Mutating an antibody Fv against the Listeria ICEBs1 excisionase

The binder covered a helical face of the Listeria ICEBs1 excisionase and the neighbouring lysine- and arginine-bearing loop. All structures and binding effects here were predicted by computer, not measured in a laboratory.

Target: MKFLNAKEVAGLMGISVSGAYDIIRKLNAELVQKGYRVKSGKVNELYFKKVYGFTDLGEEEHHELRANA

Starting Fv: VH: EVQLVESGPALVKPTQTLTLTCSFSGFSLSSGYNAVSWIRQPPGKALEWLALIDPLGDVDYITYSSSLKTRLTISKDTSKSQVVLTMTNMDPVDTATYYCARKLIDEDDDYDELDLWGRGTLVTVSS VL: QPVLTQPPSASGTPGQRVTISCSGSSSNIGANAVSWYQQVPGTAPKLLIYGNNNRPSGVPDRFSGSKSATSASLAISGLQSEDEADYYCAAEDDSFDDEVVFGGGTKLTVL

Modelled complex:
């Protein structure tokens, strides 16, 4: 399983590192409310890409993010 | 300037519930860059991590030591700048110095460890 | 018993270089950053190294950390008498709710 830090999210979103961290906290709050485990200060890469529409290559889009349990 | 201070009973009887308070100043849990952990150290023995609380806004991310999680509860009171640890069914083997510590979550993710510790409070469990 | 394995003691004379090892597994040191804590007897632990090899402000550059696979090492060059302390490694462990595991500690004696 791969996690993105605030610098990586900032790079993908074209935003400040502080803004990326706010996104990470929001997404992790959503995951925790759904009963998933998270890492402080980082976000599950697949969940982030699903929520913000960062879908590379068409086949990856068809296999969809699997929720971690 | 940045401080954490543990408070609670120095003496607890077996089977009682321990309640410890970490009072902190110089940072806020509401900012989301700070989490608080509890760690204990039996006299003359190694450090043992107990719990973490990391506020995420409307929900908190809370983790516990796997061996102790049925006995531990961690909570926060952001308005009082406090974190509270409760540990049930105390036993003489739980005699230790209990520390609270800040986990600073750096924007670079390079400095996300326990960077500031309280002085600790000795809790003796004795019949 | 601690999850991470450290030698229980180490020693050196002033000016020497001493290393302290820390052995773990793929779920802790192999997957997560290592930190080191210094504890002078009678005091609280102090963060010495974070992110495998970074020093907080105020920690002398004679302290250094490294990590390879599932093991980590703390090196102290130019050993001084005030370095006499207990040293603990730590890492998160992915096996459960990202709990933090510590080594058993190494008592460093400066001869």
């Amino acid at each position: 399983m791969k996690f993105l830090n605030a610098k990586e999210v900032a790079g993908l979103m074209g935003i400040s590192v502080s803004g990326a961290y706010d996104i990470i906290r929001k997404l992790n709050a959503e995951l925790v409310q759904k009963g998933y485990r998270v890492k402080s200060g980082k976000v599950n890469e697949l969940y982030f890409k699903k929520v913000y529409g960062f879908t590379d290559l068409g086949e990856e889009e068809h296999h969809e993010l699997r929720a971690n349990a | 300037e940045v401080q954490l201070v543990e408070s609670g009973p120095a003496l607890v009887k077996p089977t009682q519930t321990l309640t410890l308070t970490c009072s902190f100043s110089g940072f806020s849990l509401s900012s989301g860059y700070n989490a608080v952990s509890w760690i204990r150290q039996p006299p003359g023995k190694a450090l043992e991590w107990l719990a973490l609380i990391d506020p995420l806004g409307d929900v908190d991310y809370i983790t516990y030591s796997s061996s102790l999680k049925t006995r531990l509860t961690i909570s926060k009171d952001t308005s009082k700048s406090q974190v509270v640890l409760t540990m049930t069914n105390m036993d003489p083997v739980d005699t230790a110095t209990y520390y609270c510590a800040r986990k600073l979550i750096d924007e670079d993710d390079d400095y996300d460890e326990l960077d500031l510790w309280g002085r600790g409070t000795l809790v003796t469990v004795s019949s | 018993q601690p999850v991470l394995t450290q030698p229980p003691s180490a020693s050196g004379t002033p000016g020497q270089r001493v290393t302290i090892s820390c052995s773990g597994s793929s779920s802790n040191i192999g997957a997560n950053a290592v930190s080191w804590y210094q504890q002078v007897p009678g005091t609280a632990p102090k963060l010495l190294i974070y992110g495998n090899n970074n020093r907080p402000s105020g920690v002398p550059d004679r302290f250094s950390g490294s990590k390879s696979a599932t093991s980590a090492s703390l090196a102290i060059s130019g050993l001084q008498s005030e370095d006499e302390a207990d040293y603990y490694c730590a890492a998160e462990d992915d096996s459960f709710d990202d709990e933090v595991v510590f080594g058993g500690g190494t008592k460093l004696t400066v001869l």

Numbering runs sequentially along each chain. Residues marked heavy or light are the binder's, and all others are the target's. Each round was compared with the working design, the best so far.

Round 1 tried heavy p.Gly32Ile + p.Leu56Arg + p.Val59Ile. The glycine made a backbone hydrogen bond with Tyr21, the leucine contacted Asn28 and Ala29, and the valine Ala29, Val32 and Gln33. The variant was predicted to be less sticky. No reliable pose emerged, though arginine plausibly suited this basic target poorly.

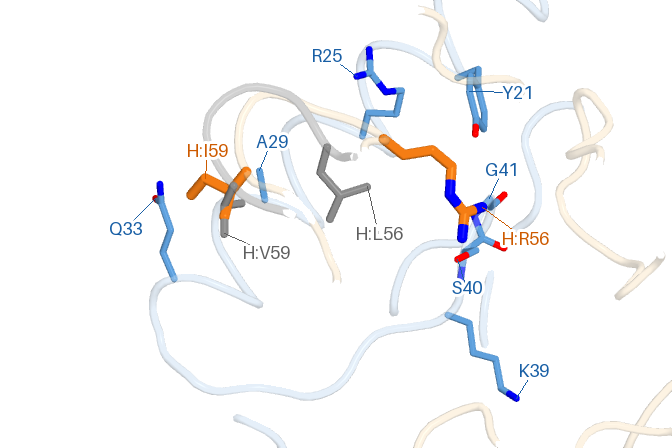
Heavy p.Leu56Arg + p.Val59Ile near Arg25, Ala29 and Gln33, with old side chains gray, new ones orange and target residues blue. The close-ups each come from a single predicted structure, whose polar contacts are dashed; the description keeps to bonds found in a majority of the models.

Round 2, heavy p.Asp54Gly + p.Asp108Ser + p.Asp109Ser, replaced aspartates that respectively hydrogen-bonded to Ser40, grazed Lys7, and lay against Asn5 and Lys42. Predicted affinity fell. The pose was uncertain, but shedding negative charge near lysines may have hurt.

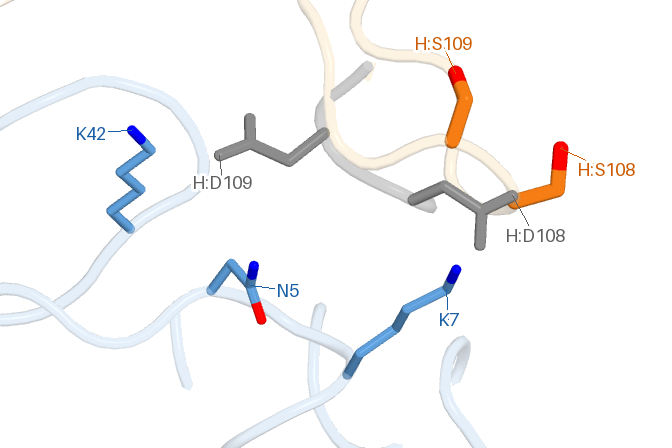
Heavy p.Asp108Ser + p.Asp109Ser on the earlier pose, with Asn5, Lys7 and Lys42.

In round 3, heavy p.Asp54Asn + p.Lys103Arg changed the hydrogen-bond partner of Ser40 and a lysine that brushed it. Modelled complex formation suffered. Without a dependable pose, I can only suspect that asparagine was the weaker acceptor.

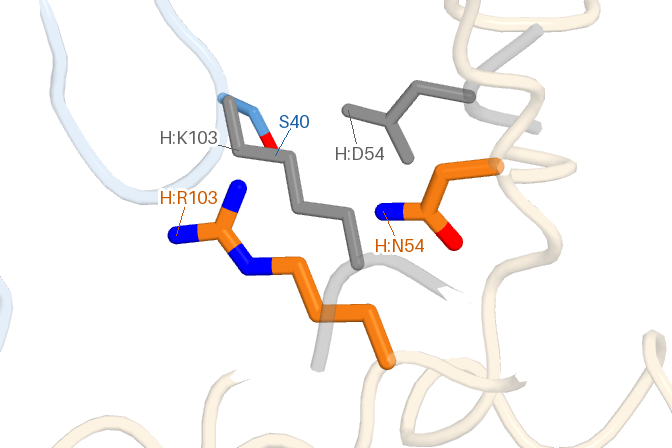
Heavy p.Asp54Asn + p.Lys103Arg beside Ser40.

Round 4 was heavy p.Gly32Ser + p.Tyr61Pro + p.Ile105Leu. The glycine and isoleucine met Tyr21, while the tyrosine lay on Val32 and Val38 and hydrogen-bonded to the latter's backbone. The predicted grip weakened. The pose was unresolved, but proline could supply neither that ring nor its hydroxyl.

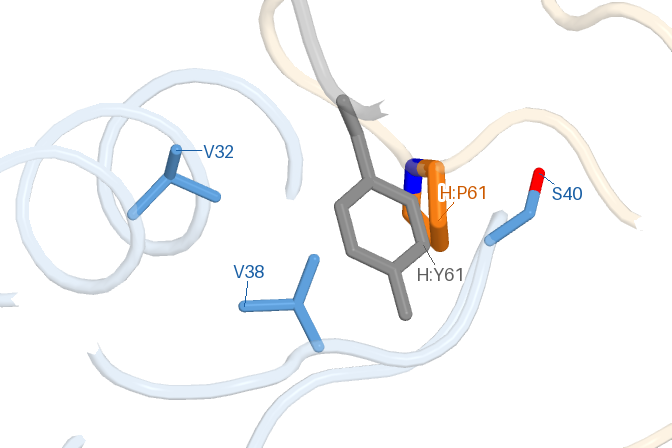
Heavy p.Tyr61Pro with Val32, Val38 and Ser40.

Round 5, heavy p.Gly32Leu + p.Tyr33Leu, altered two neighbours of Tyr21, the tyrosine also hydrogen-bonding to Ser18. Predicted stickiness was about unchanged, and the mutations were dropped. Heavy Leu33 still touched Tyr21, while heavy Leu32 gained packing and a backbone hydrogen bond with Arg25, perhaps offsetting the lost bonds.

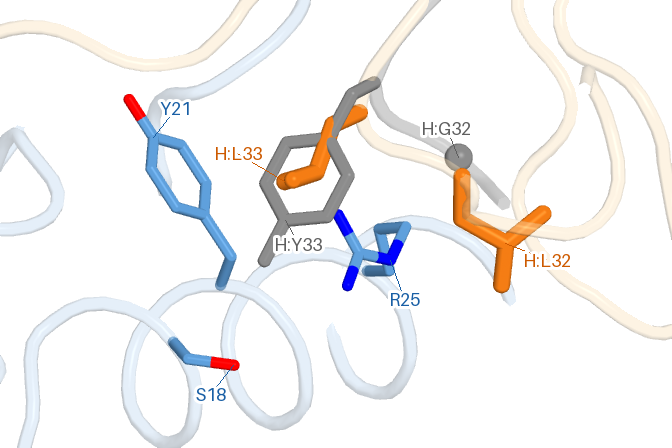
Heavy p.Gly32Leu + p.Tyr33Leu with Ser18, Tyr21 and Arg25.

In round 6, heavy p.Pro55Glu + p.Asp108Glu + p.Asp109Tyr replaced residues that respectively skimmed Arg25, skimmed Lys7, and met Asn5 and Lys42. Computed affinity stayed roughly level, so nothing was kept. Both glutamates remained peripheral, the tyrosine found no steady partner, and heavy Ile105 reached Ser40. The old aspartate's contacts seemed dispensable.

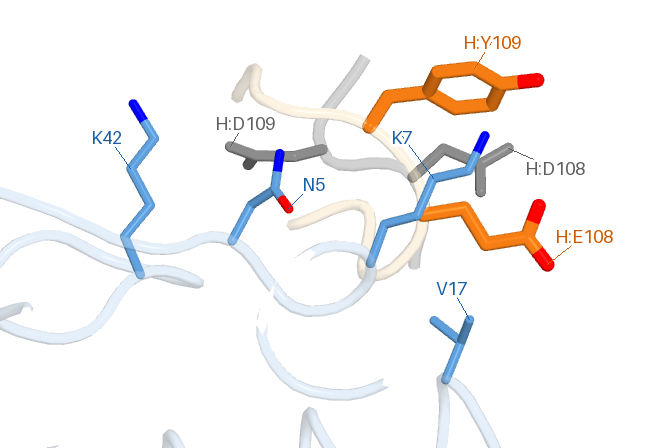
Heavy p.Asp108Glu + p.Asp109Tyr near Asn5, Lys7 and Lys42.

Round 7 brought heavy p.Gly32Arg + p.Pro55Lys + p.Glu107Ile, at positions bonding to Tyr21, grazing Arg25, and resting on Val17 and Ser18, respectively. Complex formation was predicted to decline. No pose was trustworthy, but added positive charge near Arg25 could have been repelled.

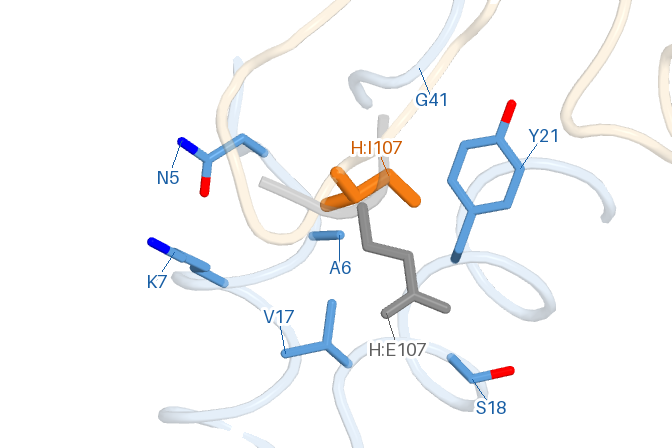
Heavy p.Glu107Ile on the earlier pose, near Ala6, Val17 and Tyr21.

Round 8 tested heavy p.Pro55Arg + p.Leu56Val + p.Tyr61His, where the old residues lined the surface from Arg25 through Ala29 to Val38. The modelled grip loosened. With the pose unsettled, both the positive charge and the two shorter side chains were suspects.

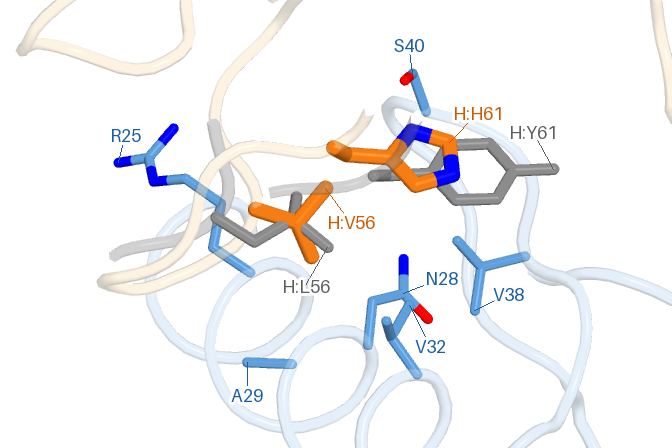
Heavy p.Leu56Val + p.Tyr61His with Asn28, Ala29, Val32 and Val38.

Round 9, heavy p.Pro55Tyr + p.Val59Thr, replaced the proline near Arg25 and the valine on Ala29, Val32 and Gln33. The variant was predicted to be about as sticky and was not kept. Threonine retained only Ala29 and heavy Ile105 left Tyr21, but backbone hydrogen bonds from heavy Ser30 and Gly32 to Arg25 may have compensated.

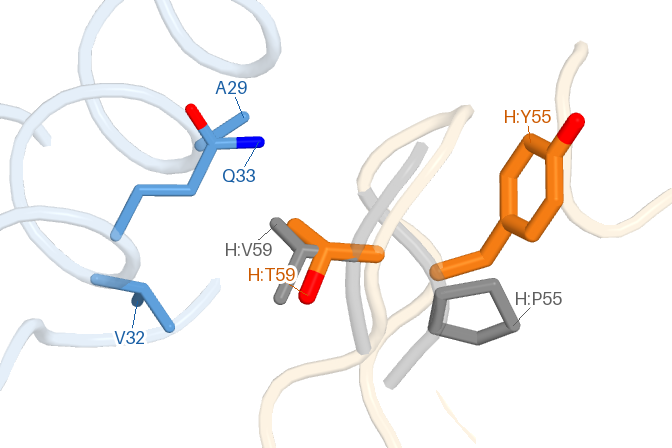
Heavy p.Pro55Tyr + p.Val59Thr with Ala29, Val32 and Gln33.

Round 10 paired heavy p.Ser31Thr + light p.Asp97Trp. The serine skimmed Arg25, and the aspartate formed a salt bridge with Arg37. Predicted affinity rose, and this became the working design. Tryptophan spread over Met1, Phe3, Arg37, Val38, Lys39 and Asn68 and hydrogen-bonded to the Val38 backbone. Light Glu92 gained a salt bridge to Lys42, while light Asp98 lost its own to Lys39. The threonine made no steady contact, so the broad ring was the likelier contributor, though it was never tested alone.

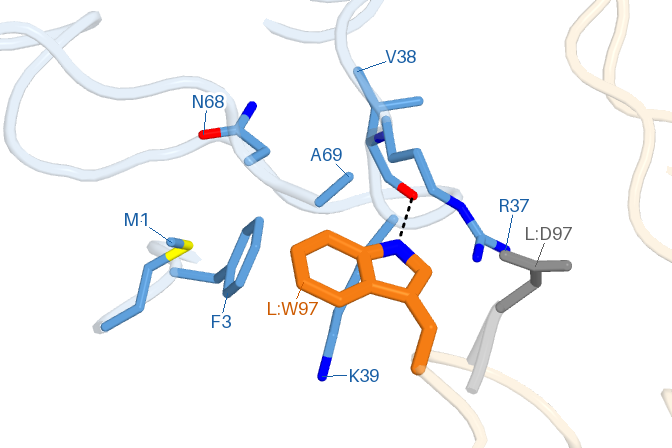
Light p.Asp97Trp among Met1, Phe3, Arg37, Val38 and Lys39, with the old binder laid onto the new pose.

In round 11, heavy p.Val59Pro + light p.Ser95Asn changed the valine on Ala29, Val32 and Gln33 and a serine with no steady partner. Computed complex formation worsened. Proline lost Ala29, possibly by stiffening the loop, and heavy Tyr33 left Arg25, although heavy Asp110 reached Lys7.

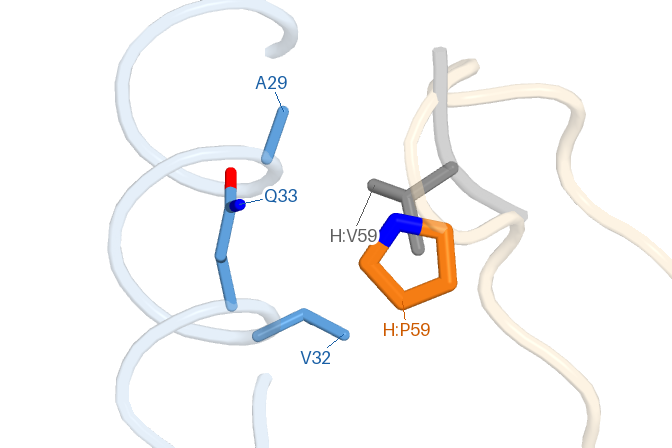
Heavy p.Val59Pro with Ala29, Val32 and Gln33.

Round 12, light p.Ser95Asn + p.Trp97Asn, replaced that serine and the tryptophan spanning Phe3 and the basic loop. The expected grip was weaker. Light Asn97 touched only Arg37, and heavy Pro55 lost a backbone hydrogen bond to Arg25. Salt bridges rearranged, apparently without making up for the lost packing in this combination.

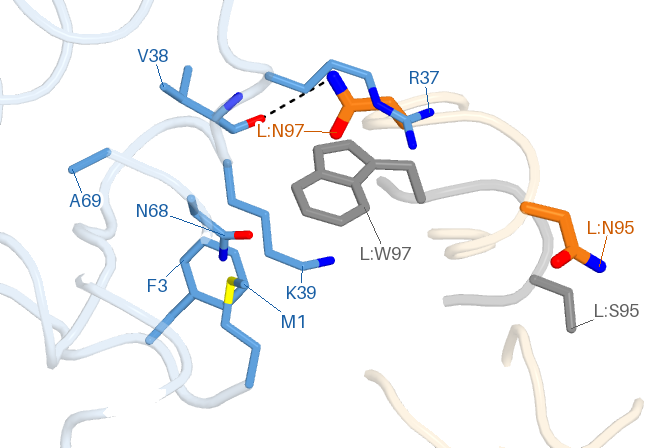
Light p.Ser95Asn + p.Trp97Asn near Phe3, Arg37 and Lys39.

Round 13 combined heavy p.Val59Pro + light p.Ser95Asn + light p.Trp97Asn, changing the helix-facing valine, the unengaged serine and the loop-covering tryptophan. The binder was modelled as less sticky. It lacked a credible pose, perhaps because two patches were disturbed together.

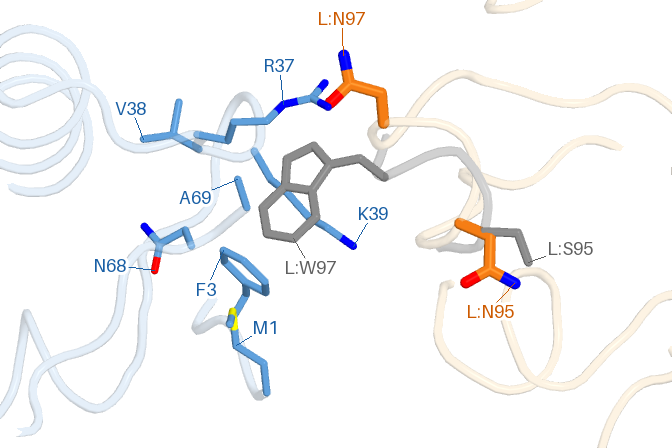
Light p.Ser95Asn + p.Trp97Asn on the earlier pose, near Phe3 and Arg37.

Round 14 used heavy p.Val59Pro + light p.Trp97Asn, at the same helix and loop contacts. Predicted affinity dropped sharply. No reliable pose explained why this fared worse than the preceding triple.

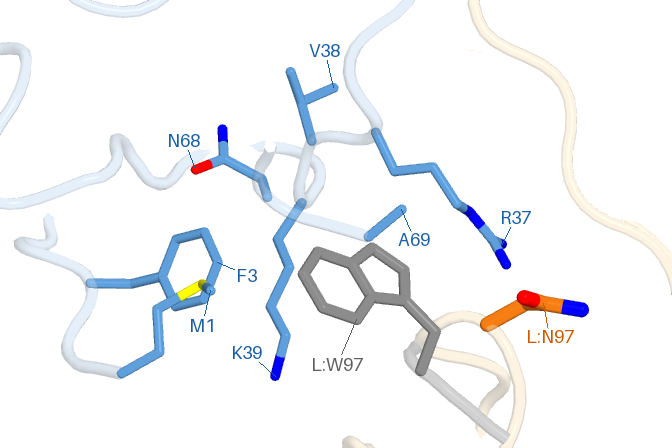
Light p.Trp97Asn on the earlier pose, near Phe3, Arg37 and Val38.

Round 15 was heavy p.Leu29Ile + heavy p.Pro55Ala + light p.Asp98Tyr. The leucine grazed Arg25, the proline's backbone hydrogen-bonded to it, and the aspartate skimmed Arg37, Val38 and Lys39. Predicted complex formation declined. The new tyrosine lay against Lys39, but the Arg25 bond disappeared and heavy Tyr33 lost its hydrogen bond to Asp22, which may have outweighed the gains.

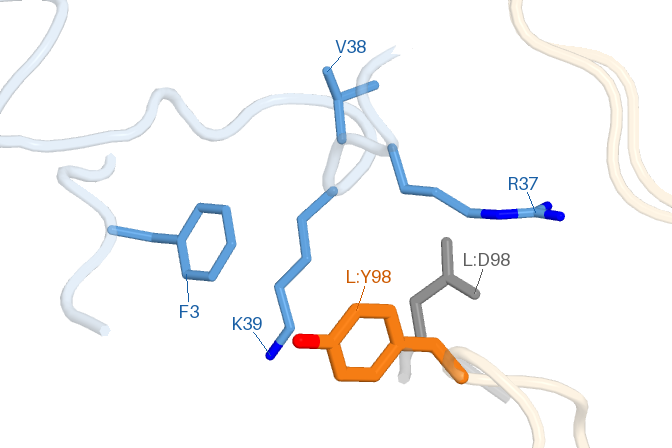
Light p.Asp98Tyr with Arg37, Val38 and Lys39.

Round 16, heavy p.Val59Pro + light p.Trp97Asn + light p.Val100Thr, changed the same helix and loop contacts plus a valine without a steady partner. The computed grip was looser. The pose shifted, and although proline kept the helix contacts, asparagine hardly reached Arg37. Lost hydrogen bonds to Asp22 and Arg25 probably contributed.

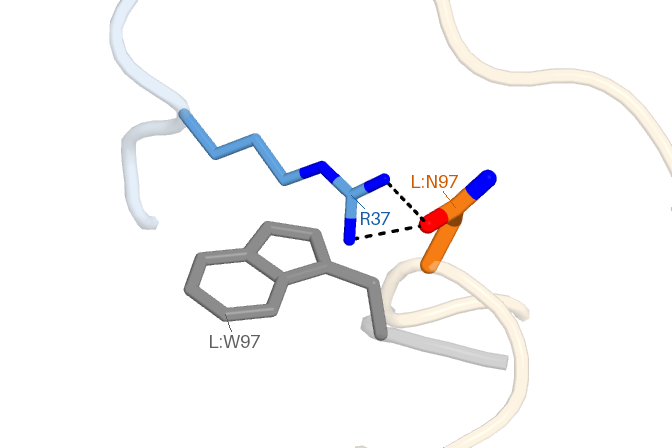
Light p.Trp97Asn beside Arg37, with the old binder laid onto the new pose.

In round 17, heavy p.Leu52His + p.Leu56Ser + p.Val59Met replaced a leucine brushing Ser40 and two residues covering the helix from Arg25 to Gln33. The variant was predicted to be far less sticky. No convincing pose emerged, but making two leucines polar likely spoiled hydrophobic packing.

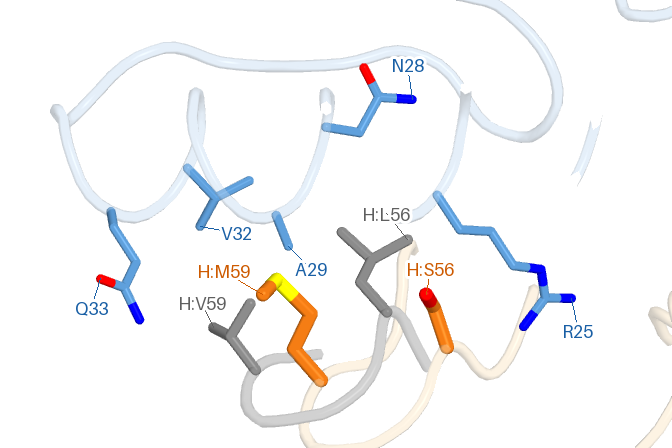
Heavy p.Leu56Ser + p.Val59Met along Arg25, Ala29 and Val32.

Round 18 tried heavy p.Glu107Val + heavy p.Glu113Tyr + light p.Trp97Asn. The first glutamate now only grazed Val17 and Ser18, the second had no steady contact, and the tryptophan covered the basic loop. Predicted affinity rose greatly, and all three mutations were kept. Heavy Val107 nestled against Ala6, Val17 and Tyr21, light Asn97 hydrogen-bonded to Arg37, and heavy Tyr113 stayed unengaged. Heavy Tyr61 gained Val32 and Arg37, while heavy Tyr33 left Asp22 and Arg25. Since light Asn97 had accompanied only losses before, the heavy pair probably drove the gain, plausibly by matching valine to a nonpolar patch. Neither was isolated, and isoleucine at that position had not rescued round 7.

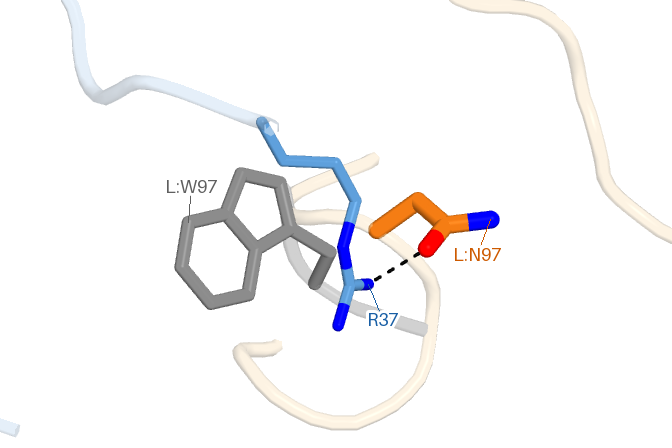
Light p.Trp97Asn against Arg37, with the old binder laid onto the new pose.

That variant was the overall best, carrying heavy p.Ser31Thr + heavy p.Glu107Val + heavy p.Glu113Tyr + light p.Asp97Asn. It was predicted to bind far better than the start, with moderate confidence in the interface.

Final Fv: VH: EVQLVESGPALVKPTQTLTLTCSFSGFSLSTGYNAVSWIRQPPGKALEWLALIDPLGDVDYITYSSSLKTRLTISKDTSKSQVVLTMTNMDPVDTATYYCARKLIDVDDDYDYLDLWGRGTLVTVSS VL: QPVLTQPPSASGTPGQRVTISCSGSSSNIGANAVSWYQQVPGTAPKLLIYGNNNRPSGVPDRFSGSKSATSASLAISGLQSEDEADYYCAAEDDSFNDEVVFGGGTKLTVL

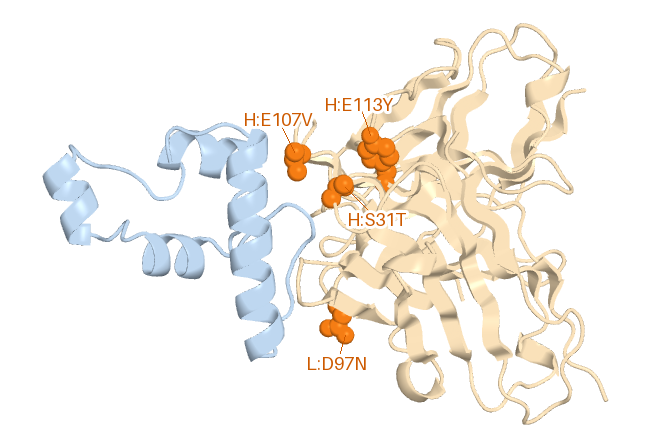
The final complex, target pale blue and binder pale orange, with side chains differing from the start as orange spheres.

Overall, the predictions favored nonpolar side chains on the helices: heavy Val107 against Ala6, Val17 and Tyr21, heavy Tyr33 and Ile105 on Tyr21, and heavy Leu56 and Val59 along Asn28 to Gln33. Heavy Tyr61 offered a ring for Val32 and a hydrogen bond to the Val38 backbone. The target's loops favored polar and acidic partners: heavy Asp54 and Lys103 for Ser40, heavy Asp110 for Asn5 and Lys42, and light Asp94 and Asp98 for Lys39. Light position 97 could engage Arg37 with tryptophan or, in the right company, asparagine. Although mutations always came in groups, the predictions argued against positive charge near Arg25, proline at heavy 59 or 61, replacing heavy Leu56, and stripping out aspartates around Ser40 and the lysines.